# Fitting a helical minibinder to a Fido domain

How can a small protein cover an oily patch while accommodating the charges around it? That is the problem at this site on a Fido domain-containing protein from Verrucomicrobiota, where helices present leucine, isoleucine and valine beside glutamate, arginine and lysine.

Target: MKKVWLSEIPWSVVVETNRLLCAPKGAFHGPTSDGFETTKQLWNKRYTSEMELNQAIQLCRECHRLAPFCNFNGNTFVAIIRTIIGNLDLSPDLSVALRSLAGHIVAGISTPEEEKQLLELIDRHIPTRHD

Starting binder, 77 residues: MKDKLIKFLERLLKFIKKIKNSSGSNDDFFNIVIFFLLMLIEYLRSNDDDGGDDDDFVIEALKMIIKYLRKVIKKLK

In silico complex, binder last:
Amino acid sequence: MKKVWLSEIPWSVVVETNRLLCAPKGAFHGPTSDGFETTKQLWNKRYTSEMELNQAIQLCRECHRLAPFCNFNGNTFVAIIRTIIGNLDLSPDLSVALRSLAGHIVAGISTPEEEKQLLELIDRHIPTRHD
Amino acid sequence: MKDKLIKFLERLLKFIKKIKNSSGSNDDFFNIVIFFLLMLIEYLRSNDDDGGDDDDFVIEALKMIIKYLRKVIKKLK
């Protein structure tokens, strides 16, 4: 199987995604004093289009927990991971399943069974990118 | 109506990807446009009858797409 590359997502896309989610709700789009810079540095250090899908899911989960924004942290990283998966050119059924499971994991509402199911689907259907 | 918008956005997405590939550019503005198009398409496919926020989110997403698309066009010149 050919390698699967993720979307190229600079930190500026993460910031703009939060602004997009805040604006219609009249919610304040702004950085947190402790979380924003830490999360920006983590994202810039670790996010690459060459990372494995599960690594990107776990990065988004961690970034949600670090709370870089005053509002909509979960929604921001859920929107990002769902869009990453939607761009992988997967069959519709697989795409729906992975987006749902990844969304729950990033939102912090997953069960251990859902996490196991995600890993099984990735192992079966998503080629690894390392040597 | 929703289906027609999705199809239009999908055609636009293919067109922007083609331009990016032809240009050979790794410019962030191409990636921003492509990613927000994908995000809007995903939102429209997964959203149902939560009508109050649909129009506002779609409008804001389109404004953002247009903003960065103008930046892409500027760089092509």

Structures and outcomes here all come from computer prediction, with nothing measured in a lab. Each mutant is made from, and compared with, the best design so far, called the incumbent. All mutations are in the binder.

## L38I+Y68F

What happens when helix 2 takes an isoleucine and helix 3 loses a hydroxyl?

Prediction: Computed binding goes down, and the starting design stays. I38 touches target T83 and G86 as well as N87, which L38 already meets, while F68 loses tyrosine's contact with target E16. Touching more residues need not mean fitting better.

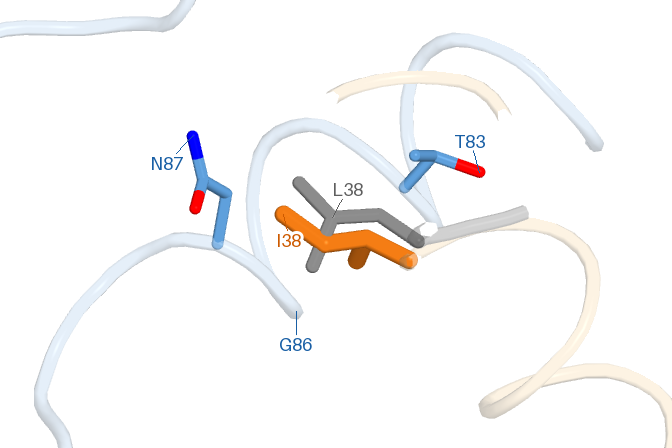
L38I beside target T83, G86 and N87, with the old side chain gray, the new one orange and target residues blue. Each close-up shows one of several predicted models, with close polar atoms joined by dashes; the text follows the consensus of the predictions, so the two can differ.

## Y68F

How does removing the hydroxyl fare by itself?

Prediction: The modelled interface improves, making this the incumbent. F68 rests against target E16 as tyrosine did, so its contacts do not explain the gain. The comparison does implicate L38I in the previous loss.

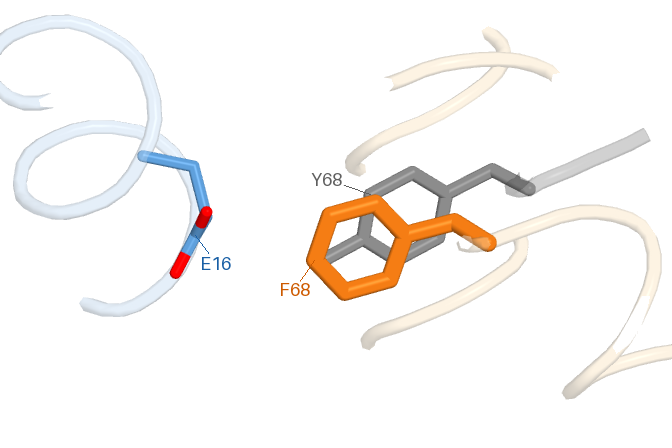
Y68F beside target E16.

## F30P

What does a proline do in helix 2?

Prediction: F30P is predicted to diminish binding sharply and is dropped. Neither side chain steadily touches the target, yet binder M64 loses target R19 and L20. Proline lacks the backbone hydrogen that helices use for bonding, so it probably distorts the scaffold.

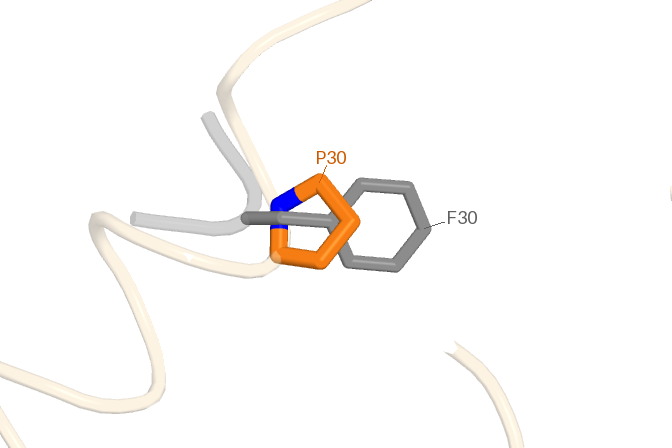
F30P, with no target residue close enough to draw.

## L38A+F57L

What follows from shrinking a hydrophobic residue on each of helices 2 and 3?

Prediction: Computed binding goes far down, so the incumbent stands. A38 only grazes target T83 and N87, and L57 keeps target L20 but loses the ring's contact with L21. Either loss of bulk could matter.

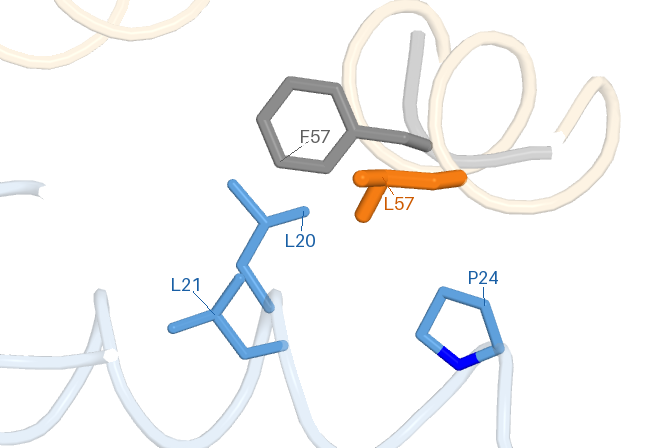
F57L beside target L20, L21 and P24.

## F35I+F36M+F57L

What if three phenylalanines give way to nonaromatic side chains?

Prediction: The modelled interface deteriorates severely, and the mutant is discarded. In the incumbent, F35 lies against target I9, V13, I80 and T83, F36 against E16, T17 and L20, and F57 against L20 and L21. These rings plausibly supply much of the buried surface, but the mutant cannot be placed reliably, and no single mutation can be blamed.

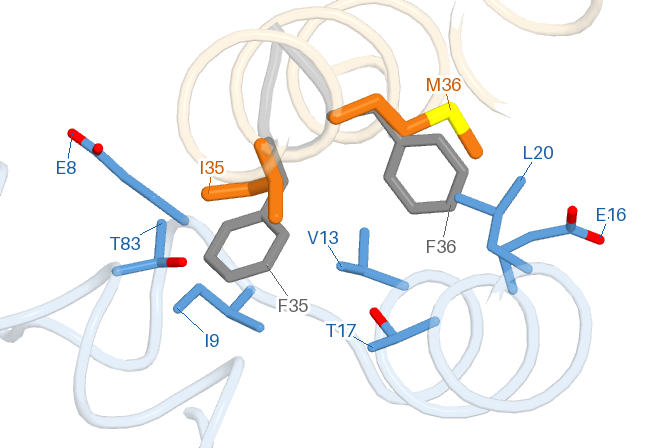
F35I and F36M among target I9, V13, E16, T17, L20 and T83.

## D28E+E60F

How about a longer acid on helix 2 and an aromatic ring on helix 3?

Prediction: The pair is predicted to diminish binding and is set aside. E28 still touches target S12 but loses aspartate's hydrogen bond to it, along with the P10 contact. F60 meets the same target residues as E60: L20, A23 and P24. The lost bond is a plausible cause.

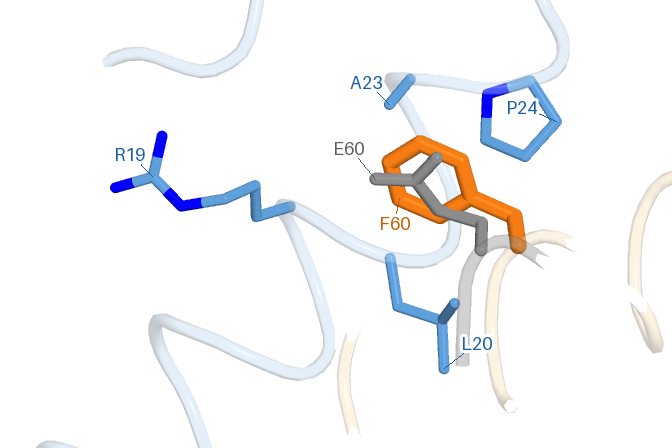
E60F beside target R19, L20, A23 and P24.

## L38E+F68H

What comes of making positions 38 and 68 polar?

Prediction: Computed binding goes down, leaving the incumbent in place. E38 forms a hydrogen bond with target N87, while H68 scarcely reaches target E16. The new bond may not repay the cost of drawing a charge out of water and loosening the ring contact.

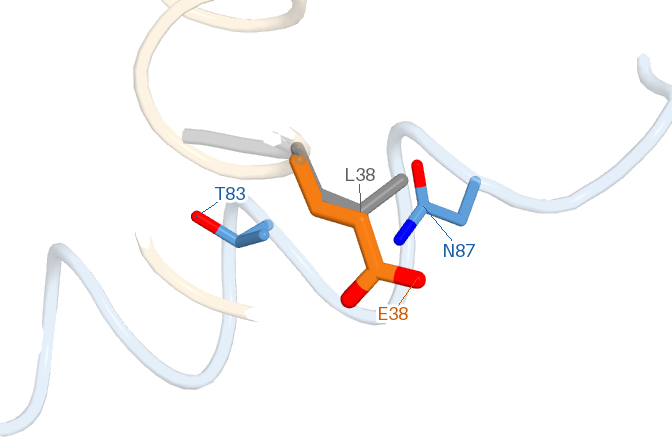
L38E beside target T83 and N87.

## L38A

What does alanine at 38 do on its own?

Prediction: The modelled interface deteriorates greatly, and L38A is rejected. Leucine's packing against target N87 dwindles to a light touch, and binder D28 loses its hydrogen bond to target S12. Leucine may help seat the whole helix. This mutation could account for the L38A+F57L result without any harm from F57L.

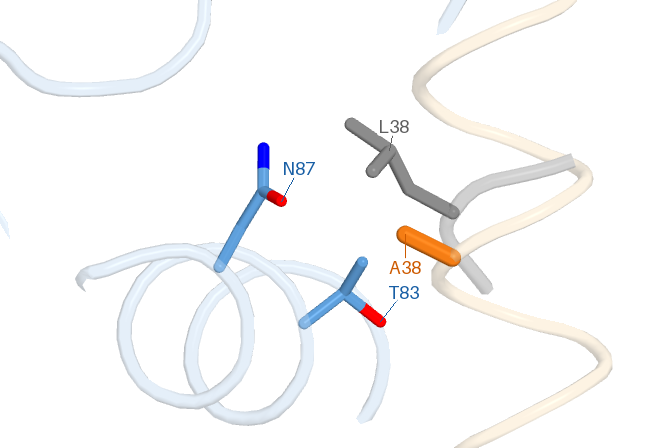
L38A beside target T83 and N87.

## E42L+M64Q

What if helix 2 loses a charge while helix 3 gains an amide?

Prediction: Together these are predicted to boost binding, and both are carried forward. L42 gives up glutamate's salt bridge with target R99 but still lies against G86 and R99, whose long side chain offers a hydrocarbon surface. Q64 trades methionine's packing on target E16, R19 and L20 for a hydrogen bond to R19. Either could supply the gain.

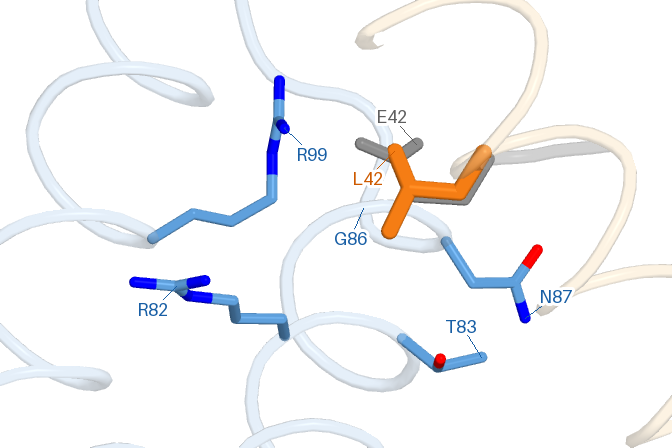
E42L beside target R82, T83, G86, N87 and R99.

## I32V+L38V+F68R

How do two valines and an arginine fare?

Prediction: Computed binding goes down steeply, and none is kept. V32 retains target V13 but loses E16, and R68 hardly meets E16 despite their opposite charges. V38 touches target T83, G86 and N87, as isoleucine did. Both branch near the backbone, which helices tolerate less well than leucine's shape, though that is only one possible cause.

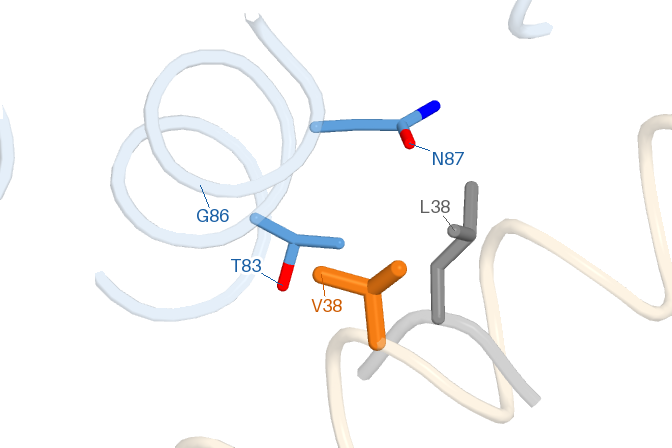
L38V beside target T83, G86 and N87.

## D28Y+M39N+Q64Y

What about two tyrosines, with asparagine replacing a methionine?

Prediction: A large deterioration of the modelled interface leaves the incumbent unchanged. Y28 hydrogen-bonds to target E16 instead of S12, N39 exchanges packing on target T17 for a bond to T83, and Y64 loses the bond to target R19. Putting an amide in methionine's largely nonpolar surroundings may contribute.

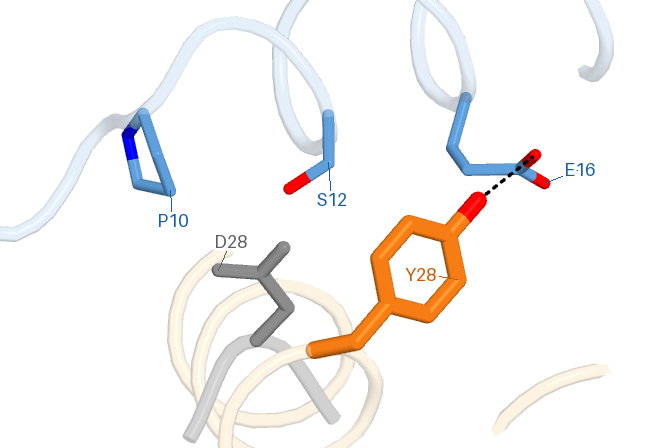
D28Y beside target P10, S12 and E16.

## K20E

Does reversing a charge on helix 1 matter?

Prediction: Computed binding is essentially unchanged, and the incumbent stays. Binder K20 only brushes target E8, and glutamate makes no lasting contact. The position is probably too peripheral for its charge to count for much.

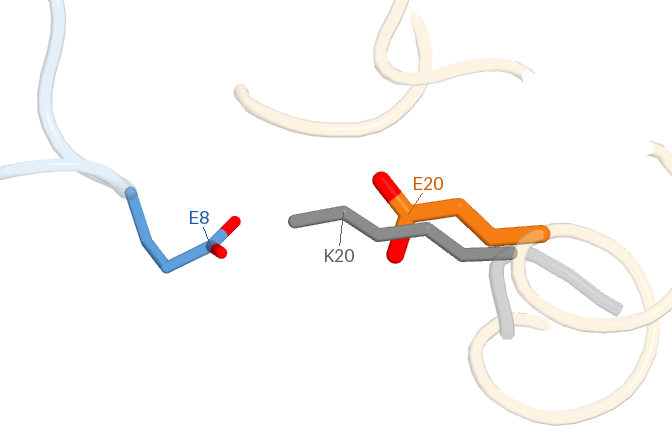
K20E near target E8.

## L38F+L42Q

What happens when two leucines on helix 2 become a ring and an amide?

Prediction: The modelled interface deteriorates, so both leucines remain. F38 keeps target N87 and reaches W5. Q42 hydrogen-bonds to the backbone of target R82 but abandons G86 and R99. Lost packing at 42 or a poorer fit at 38 could be responsible.

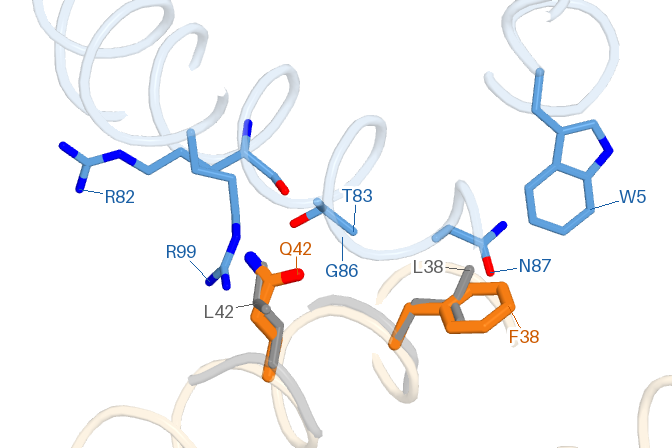
L42Q and L38F among target W5, R82, T83, G86, N87 and R99.

## F36L+E60A+K67E

What results from trimming two side chains and reversing a charge on helix 3?

Prediction: Computed binding goes up, and this mutant becomes the incumbent. K67 sat near target R19, positive beside positive, whereas E67 forms a salt bridge with it. L36 only skims target L20, losing E16 and T17, and A60 eases away from target L20, A23 and P24, while binder M39 gains L20. The charge reversal is an appealing explanation, but it is not tested alone.

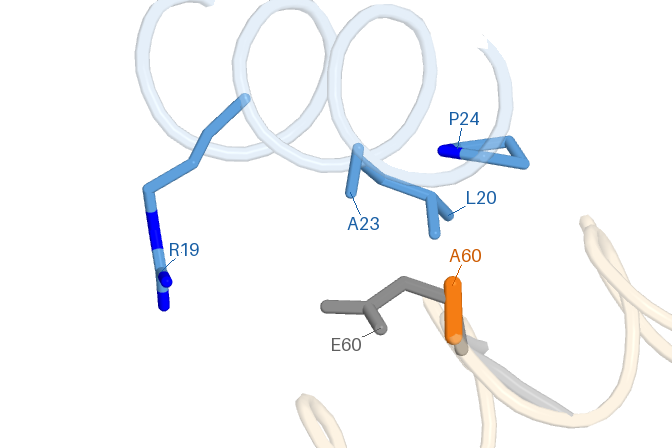
E60A beside target R19, L20, A23 and P24.

## F30P

How does proline at 30 behave in this background?

Prediction: It is predicted to diminish binding greatly and is discarded. Position 30 still has no stable target contact, but binder N31 loses target E8, and binder M39 and A61 lose target L20. A disturbed helix again seems likely.

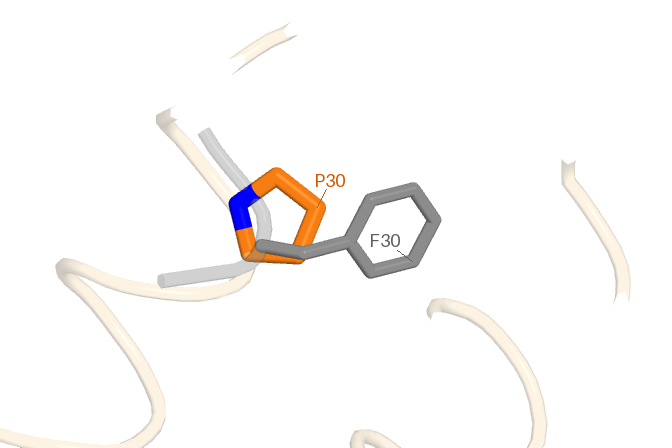
F30P, with no target residue within drawing range.

## M39L+D53E

What do conservative swaps on helices 2 and 3 change?

Prediction: The modelled interface holds about level, and the incumbent is retained. L39 lightly touches target T17, L20, A79 and T83, where methionine packed against T17 and L20. E53 loses the salt bridge to target K25, but binder D54 takes it over, perhaps cushioning the change.

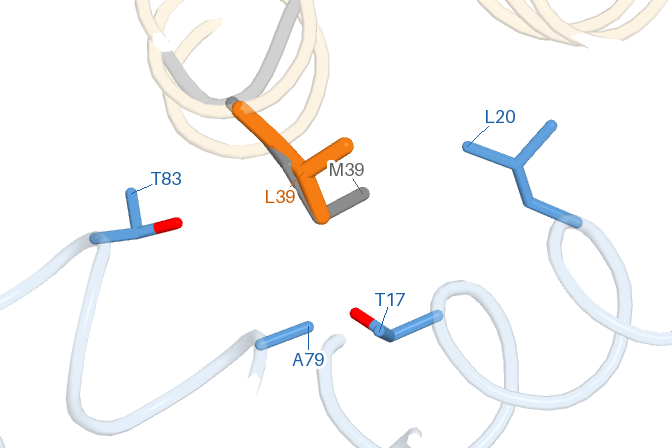
M39L beside target T17, L20, A79 and T83.

## L36V+L38F+F57I

What if three hydrophobic positions change shape together?

Prediction: Computed binding goes down drastically, and the mutant is dropped. In the incumbent, L38 meets target N87, F57 covers target L20 and L36 brushes it. The mutant has no dependable modelled position, so its contacts cannot explain the result. Reshaping both sides of target L20 may be too disruptive.

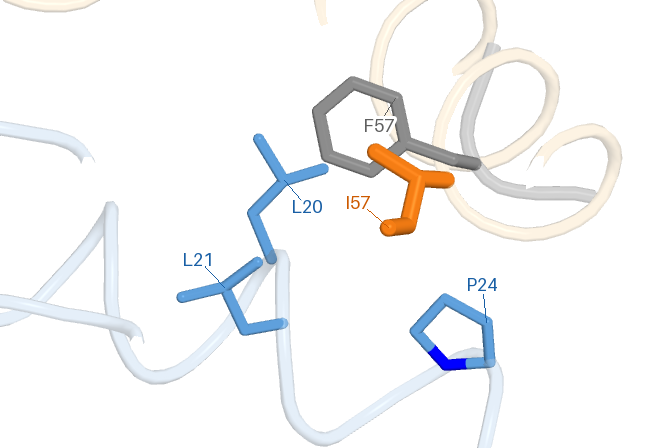
F57I beside target L20, L21 and P24.

## What does this target want from a binder?

The best design carries F36L+E42L+E60A+M64Q+K67E+Y68F. Its interface is modelled with confidence, and its predicted binding is far better than the start's.

Final binder: MKDKLIKFLERLLKFIKKIKNSSGSNDDFFNIVIFLLLMLILYLRSNDDDGGDDDDFVIAALKQIIEFLRKVIKKLK

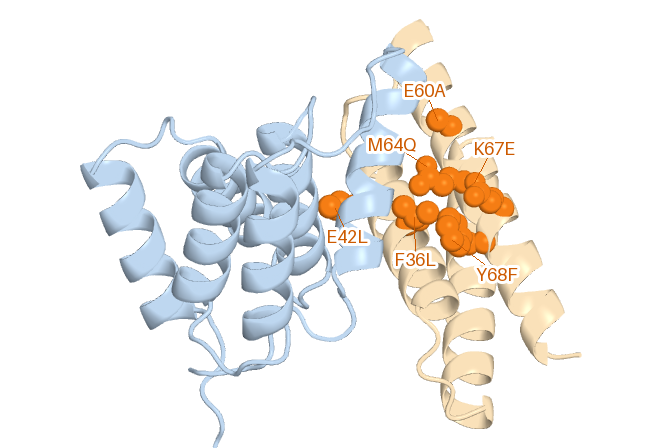
The final complex, with the target pale blue, the binder pale orange and side chains that differ from the start as orange spheres.

The predictions favor a hydrophobic center on helices 2 and 3. Binder F35 covers target I9, V13, I80 and T83, with I32 alongside on V13, while binder M39, F57 and A61 gather around target L20. Binder L38 meets target N87, L42 meets G86 and R99, and F68 meets E16. Leucine at 38 has the most direct support, since every mutant replacing it fares worse. The rings at 35 and 57 are changed only alongside other positions, and the ring at 36 is dispensable in the final combination.

At the rim, the favored design has matched polar partners: a short acid at binder 28 for target S12, an amide at 64 for target E16 and R19, an acid at 67 for R19, and an acid near 53 for target K25.

The predictions argue against proline at 30, against shrinking 38 and, less directly, against replacing several central hydrophobic residues at once or giving up packing merely to add a hydrogen bond.